The binder covered a surface of a bacterial nuclear transport factor 2 family protein where strands met loops. Several phenylalanines and a loop proline formed a hydrophobic patch there, bordered by acidic side chains.

Target sequence: MSMNLPESIANYLRSKSADAPSDSSASFTPDAVVIDKGEDAQYEGRDAIRQWMTGQVAGYSVKTEVTGVVEQGEETVVTALVSGDFPGSPAEFQYRFTLRDSLIFRLVIEFVAFR

Starting minibinder, 73 residues: QNALTKLLEGLVEKLKSLPPEEQLDYSKEMLAIVQEVEKELQKEPPDMPPRYAKQLSMMKSVARGFIDRLENQ

Predicted complex (target, then binder):
């Protein structure tokens, strides 16, 4: 049984795939915000988010495997096992999504633990 | 030989080996080290290889994750 995710979230997570990276900026609202706690950085709007996504996969990407999905109030919290050629791999991350009109309005990403 | 990767692996191994009461201070030191390495590599052309950029980014994520959780305990 596959995990049920809103299409915008599923499309974003699929776009990060090492096998078939793609541009998923249309899954975000025009005024969406991505907060990457690891970089202590915030990206506002589709253009900034597209650039951020390009940097995430440029010439090198990691494998992201969804291991859990929980609804917490208005947030969809996705837990994923992230692996690749980096010290401490594999590692668990949380992706906290808030949707508006079925599109991603806010995404917060943070490291949780080594696995 | 990939000296950067070996350095970063050492930092992670040390973090993992420390008791929780020592991990906060060490995570702050680790973050500072990673940021300094990143700054030094960005001074030299050609641009930093994507592999190293990704490793440094992940290390900052690890460090900030530990700092956030341990300061909010």
């Amino acid at each position: 049984m596959s995990m049920n995710l809103p299409e915008s979230i599923a499309n974003y997570l699929r776009s990060k795939s090492a096998d078939a990276p793609s541009d998923s900026s249309a899954s975000f609202t025009p005024d969406a915000v991505v907060i990457d706690k690891g970089e202590d950085a915030q990206y506002e709007g589709r253009d900034a988010i597209r650039q951020w996504m390009t940097g995430q996969v440029a010439g090198y990407s990691v494998k992201t495997e969804v291991t859990g999905v929980v609804e917490q109030g208005e947030e969809t919290v996705v837990t994923a096992l992230v692996s690749g050629d980096f010290p401490g791999s594999p590692a668990e991350f949380q992706y906290r999504f808030t949707l508006r009109d079925s599109l991603i309005f806010r995404l917060v990403i943070e490291f949780v633990a080594f696995r | 030989q990939n000296a950067l990767t070996k350095l970063l692996e050492g930092l992670v191994e040390k973090l993992k080996s420390l008791p929780p009461e020592e991990q906060l201070d060490y995570s702050k030191e680790m973050l500072a080290i990673v940021q300094e390495v990143e700054k030094e590599l960005q001074k030299e052309p050609p641009d930093m290889p994507p592999r190293y950029a990704k490793q440094l980014s992940m290390m900052k994520s690890v460090a900030r994750g530990f700092i956030d959780r341990l300061e909010n305990q």

All structures were computer models, and every effect on binding was predicted from them rather than measured.

Binder helix 3 supplied most of the starting interface. Its Met58, Val62 and Phe66 covered the target's Phe86, Phe93, Phe111 and Phe114, while its Ser57, Lys60 and Arg64 met the acidic edge from Gly38 to Asp40. Helix 1 rested against target Pro87 and Phe114. Each round applied script-chosen mutations to the incumbent, the best design so far.

## Round 1

The K16R, R51Y, R69S variant was dropped, with far worse predicted binding. It had no reliable pose, so only the old contacts were informative. Binder Lys16 had touched target Phe114, Arg51 had paired with target Asp85, and Arg69 had hydrogen-bonded to the target's Val112 backbone. Losing positive charge beside an acidic surface may have contributed.

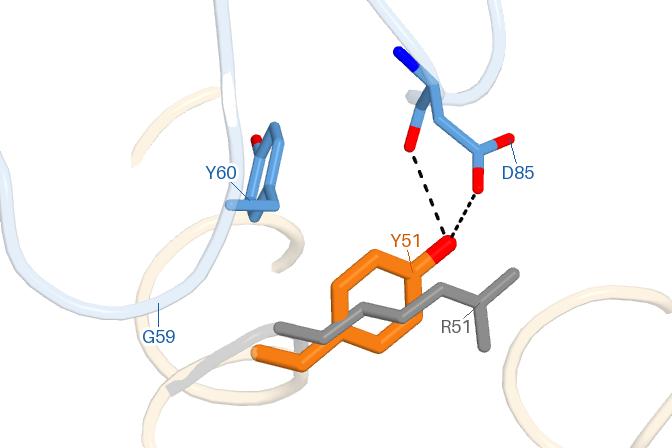
R51Y near target Gly59, Tyr60 and Asp85, with the old side chain gray, the new one orange and target residues blue. In every panel, a dashed line is a polar contact in that particular model; only those that persist from model to model count as bonds in the text.

## Round 2

With L8A and K60I, modelled engagement of the target waned sharply, and no convincing pose emerged. Alanine shortened a side chain that had lain against target Pro87, and isoleucine could not replace lysine's salt bridge to target Glu39. Either loss could have mattered.

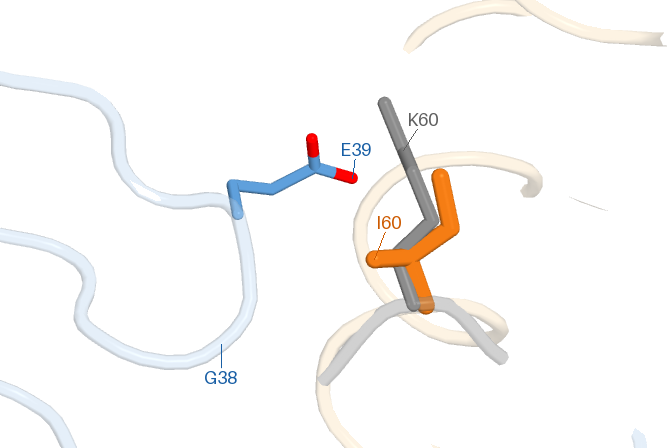
K60I beside target Gly38 and Glu39.

## Round 3

The S61L, R64K, G65N variant was predicted to bind far less tightly than the incumbent. Its placement was uncertain. Binder Ser61 had sat against target Phe93 and Gly65 had grazed target Phe111, so larger residues may have crowded the helix. R64K also replaced the group that had hydrogen-bonded to the target's Gly38 backbone.

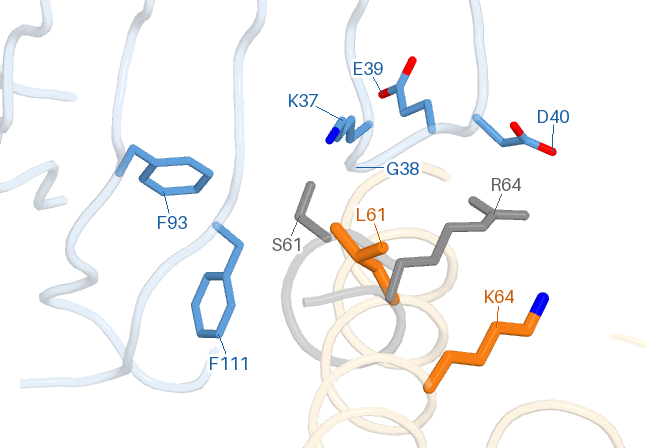
S61L and R64K with target Gly38, Asp40, Phe93 and Phe111.

## Round 4

Per the model, Q55D with F66Y probably lowered affinity. Binder Gln55 had bonded to the target's Asp85 backbone and touched its Phe86 and Pro87. Aspartate, whose charged side chain cannot donate a hydrogen bond, kept the Pro87 contact but bonded to target Tyr60 instead. Binder Tyr66 held target Phe111 and lost Phe114, and the salt bridge from binder Lys60 disappeared.

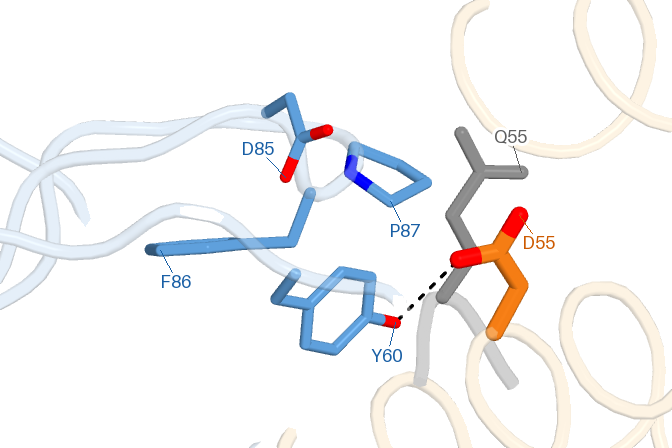
Q55D among target Tyr60, Asp85, Phe86 and Pro87.

## Round 5

The V12L, K60Y variant was discarded, its computed binding far worse and its pose unresolved. Binder Val12 had fitted against target Pro87 and Phe114, where leucine may have been too long. Tyrosine at binder position 60 removed the charge that had complemented target Glu39.

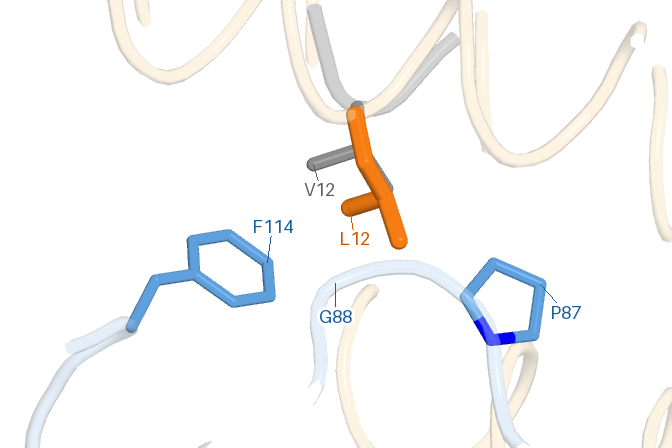
V12L beside target Pro87, Gly88 and Phe114.

## Round 6

Predicted engagement by the S57R, F66L variant fell steeply. Binder Arg57 turned serine's hydrogen bond with target Glu39 into a salt bridge and reached the target's Gly55 backbone. However, binder Leu66 lost target Phe114, and binder Arg51 and Gln55 both lost their bonds to target Asp85. The new polar contacts apparently did not repay these losses.

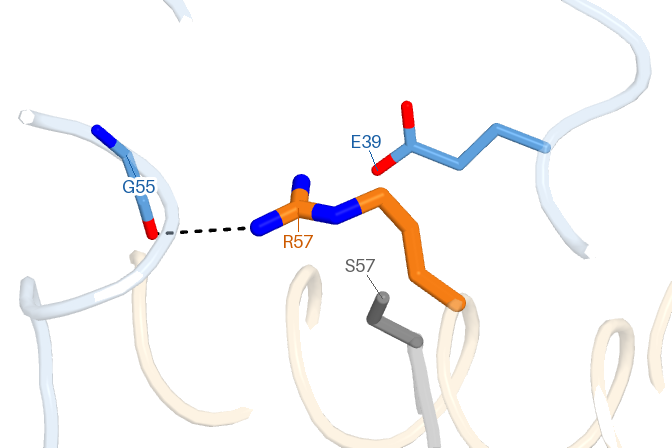
S57R with target Glu39 and Gly55.

## Round 7

The E9K, G65A variant was expected to bind less tightly than the incumbent. Local contacts did not explain this: binder residue 9 still touched target Pro87, and residue 65 still only brushed target Phe111. Elsewhere, the salt bridges to target Asp85 and Glu39 vanished, perhaps through a small change in seating.

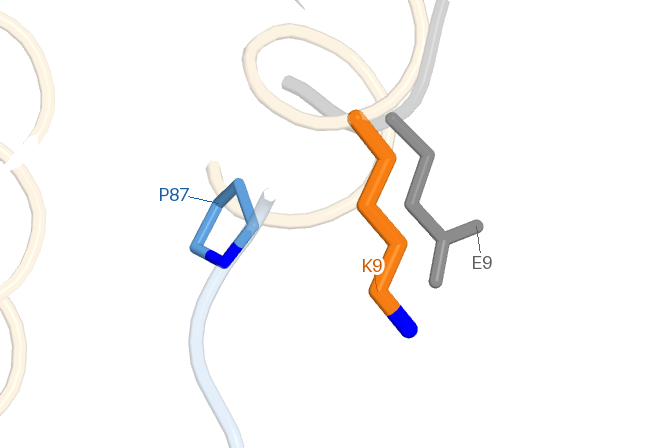
E9K next to target Pro87.

## Round 8

According to the model, R51Y with F66L probably cut affinity greatly. Binder Tyr51 leaned on target Tyr60 in place of the salt bridge with Asp85, and binder Lys60 lost its charge pairing too. As in round 6, binder Leu66 reached target Phe111 but not Phe114, suggesting that leucine was too small to span both rings.

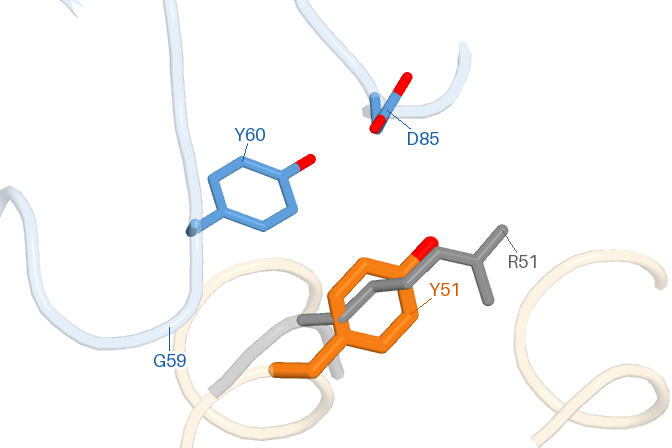
R51Y with target Gly59, Tyr60 and Asp85.

## Round 9

The K60W, V62L variant was set aside, with far weaker predicted binding and no dependable pose. Tryptophan put a bulky, neutral ring where lysine had paired with target Glu39. Binder Val62 had nestled against target Phe111 and Phe114, and a longer side chain may have pushed the helix away.

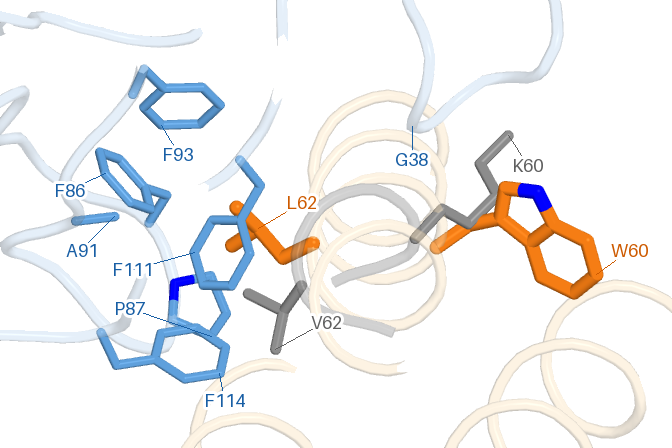
V62L and K60W with target Gly38, Phe93, Phe111 and Phe114.

## Round 10

With L15N and R64Y, computed engagement weakened greatly, and the binder could not be placed with confidence. Polar asparagine was probably a poor substitute for leucine against target Phe114. Tyrosine replaced an arginine that had bonded to the target's Gly38 backbone and lain along its Asp40.

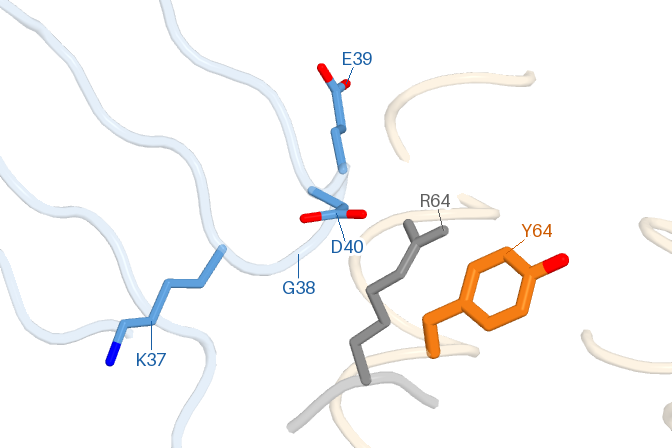
R64Y beside target Lys37, Gly38, Glu39 and Asp40.

## Round 11

The L8K, R64Y, F66Y variant was modelled as binding less tightly than the incumbent. Binder Lys8 gave up leucine's contact with target Pro87, and binder Glu9 and Gln55 also lost interactions with that loop. Binder Tyr64 hydrogen-bonded to target Asp40 instead of the Gly38 backbone. This time binder Tyr66 kept both target phenylalanines, so the cost may have lain at the loop or the acidic edge.

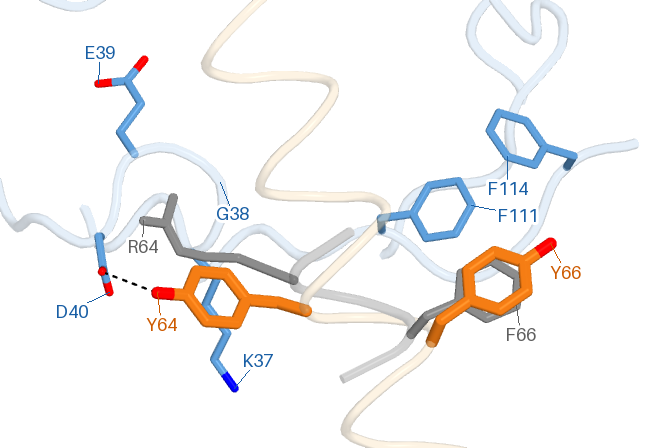
R64Y and F66Y with target Gly38, Asp40, Phe111 and Phe114.

## Round 12

The E44A, M58F variant was a keeper, predicted to bind better. Binder Phe58 retained methionine's contacts with target Phe86 and Phe93 and added Tyr60, and a rigid ring plausibly filled this aromatic site more fully. Binder Arg64 gained a salt bridge to target Asp40, although binder Arg51 lost its own and Leu8 left target Pro87.

Binder residue 44, in a loop, made no lasting target contact before or after. M58F was therefore the likelier contributor, though it was not tested alone. Both mutations entered the incumbent.

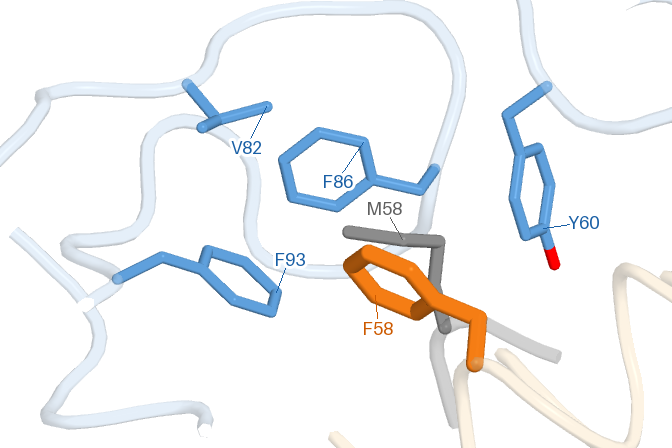
M58F among target Tyr60, Val82, Phe86 and Phe93.

## Round 13

Per the model, V12I, K60F and R69L together probably lowered affinity by a wide margin. No trustworthy pose resulted. In the incumbent, binder Lys60 had paired with target Asp40 and Arg69 with target Glu110, and hydrophobic replacements could form neither bridge. Isoleucine also added bulk at the site facing target Pro87 and Phe114.

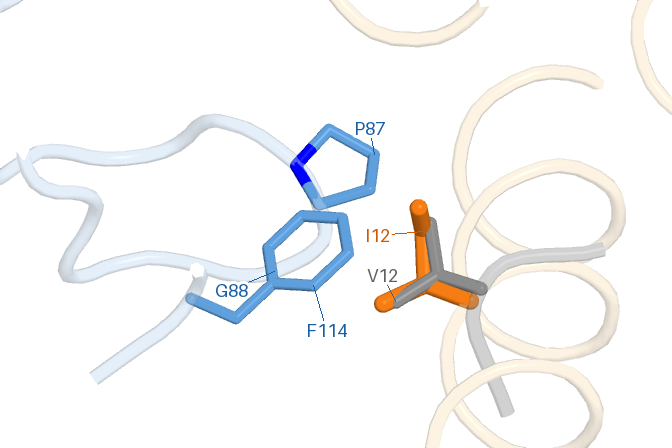
V12I near target Pro87, Gly88 and Phe114.

## Round 14

Predicted engagement by the Y26F, K54F, R69Q variant intensified, and it became the incumbent. Binder Phe54 exchanged lysine's salt bridge with target Glu39 for packing against the target's Tyr60, Val62 and Phe86, a nonpolar setting suited to a ring. Binder Gln69 gave up the bridge to target Glu110 and hydrogen-bonded to the backbone of target Phe111 and Val112, as an amide can along an exposed strand. Binder residue 26, in helix 2, stayed off the interface.

The pose also shifted. Helix 1 gained contacts with target Pro87, Gly88 and Phe114, while binder Phe58 left target Tyr60. The improvement could not be assigned to one mutation.

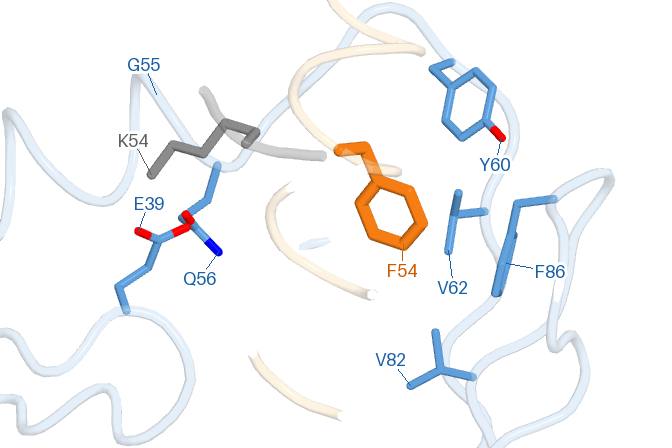
K54F with target Glu39, Tyr60, Val62 and Phe86.

## Round 15

The N2S, R51E, D68E variant was predicted to bind more tightly than the incumbent, and all three mutations were carried forward. Binder Glu68, one methylene longer than aspartate, formed a salt bridge with target Lys37, though it remained near the like-charged Glu110. Binder Glu51 touched target Tyr60 as arginine had, and binder Met59 regained target Pro87. Loop residue 2 of the binder had no stable contact. The new bridge was a plausible but unisolated cause.

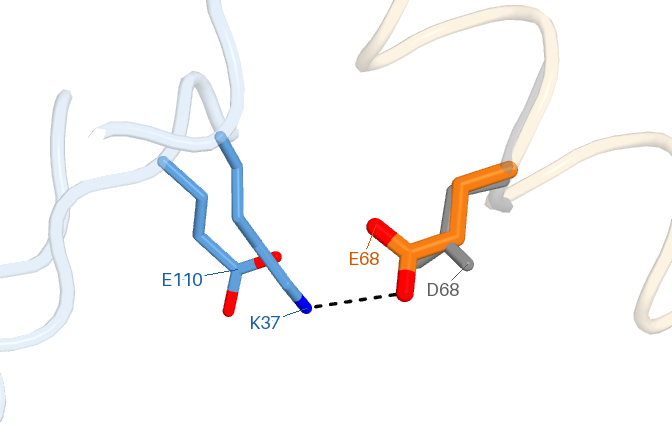
D68E with target Lys37 and Glu110.

## Round 16

In the model, K60G, R64K and E68R probably reduced affinity severely. Glycine removed the salt bridge to target Glu39 and may have loosened helix 3. Binder Lys64 paired with target Asp40 but lost the Gly38 backbone bond, and binder Arg68 paired with target Glu110 in place of Lys37. Helix 1 also lost contacts with target Pro87 and Gly88, so favorable new charge pairs were evidently not enough.

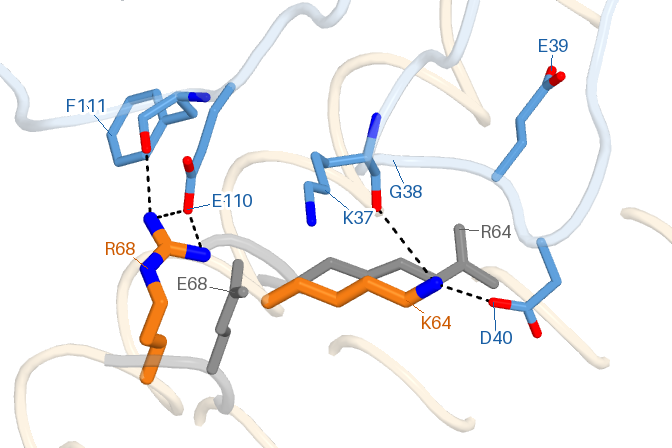
R64K and E68R with target Lys37, Gly38, Asp40 and Glu110.

## Round 17

The A32P, E51N, F58L variant was dropped, with much poorer computed binding and no settled pose. Binder Phe58 had contacted target Phe86, Gly88, Ala91 and Phe93, a spread that leucine might not cover. Asparagine altered the residue lying against target Tyr60. Binder position 32 had made no steady target contact, but proline there could have disrupted helix 2.

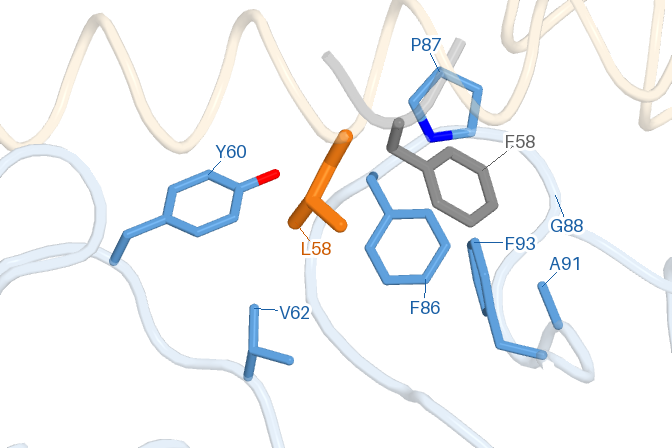
F58L among target Phe86, Gly88, Ala91 and Phe93.

## Round 18

With V12Y, F58M and F66H, modelled engagement waned sharply. Returning binder residue 58 to methionine kept target Phe86 and Phe93 but lost Gly88 and Ala91. Binder His66, Leu15 and Lys16 all lacked the incumbent's contacts with target Phe114. Binder Tyr12 retained valine's partners, though its bulk may have displaced its helix 1 neighbors.

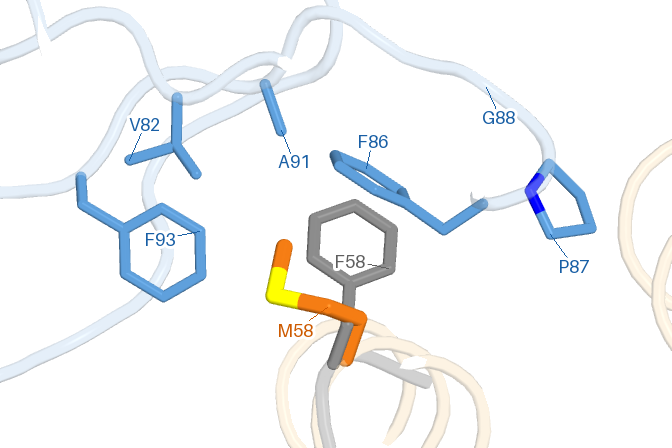
F58M with target Phe86, Gly88, Ala91 and Phe93.

## The final design

The round 15 design remained the best, with far better predicted binding than the start and a confidently modelled interface. It carried N2S, Y26F, E44A, R51E, K54F, M58F, D68E and R69Q.

Final sequence: QSALTKLLEGLVEKLKSLPPEEQLDFSKEMLAIVQEVEKELQKAPPDMPPEYAFQLSFMKSVARGFIEQLENQ

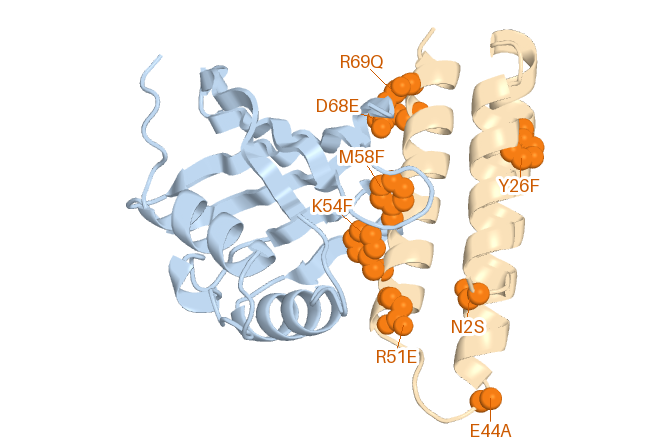
The final complex, with the target pale blue, the binder pale orange and side chains that differ from the start as orange spheres.

## What the predictions favored

Mutations always came in groups, so these preferences are inferences. The predictions favored an aromatic face on binder helix 3: Phe54 against target Val62 and Phe86, Phe58 against target Phe86 and Phe93, and Phe66 across target Phe111 and Phe114. Around it, they favored compact valines at binder positions 12 and 62 and leucines at 8 and 15, which together helped cover target Pro87 and Phe114.

At the rim, they favored particular polar partners. Binder Ser57 and Lys60 met target Glu39, and binder Glu68 reached target Lys37. Binder Arg64 and Gln69 hydrogen-bonded to the target's backbone, and binder Gln55 to its Tyr60. Extra salt bridges did not rescue designs that lost packing and backbone bonds.

The changes to avoid, on these predictions, were removing the binder's charge at position 60, enlarging 12, 61, 62 or 65, replacing Arg64, substituting Phe58 or Phe66, making 8 or 15 polar, and introducing proline or glycine into a helix.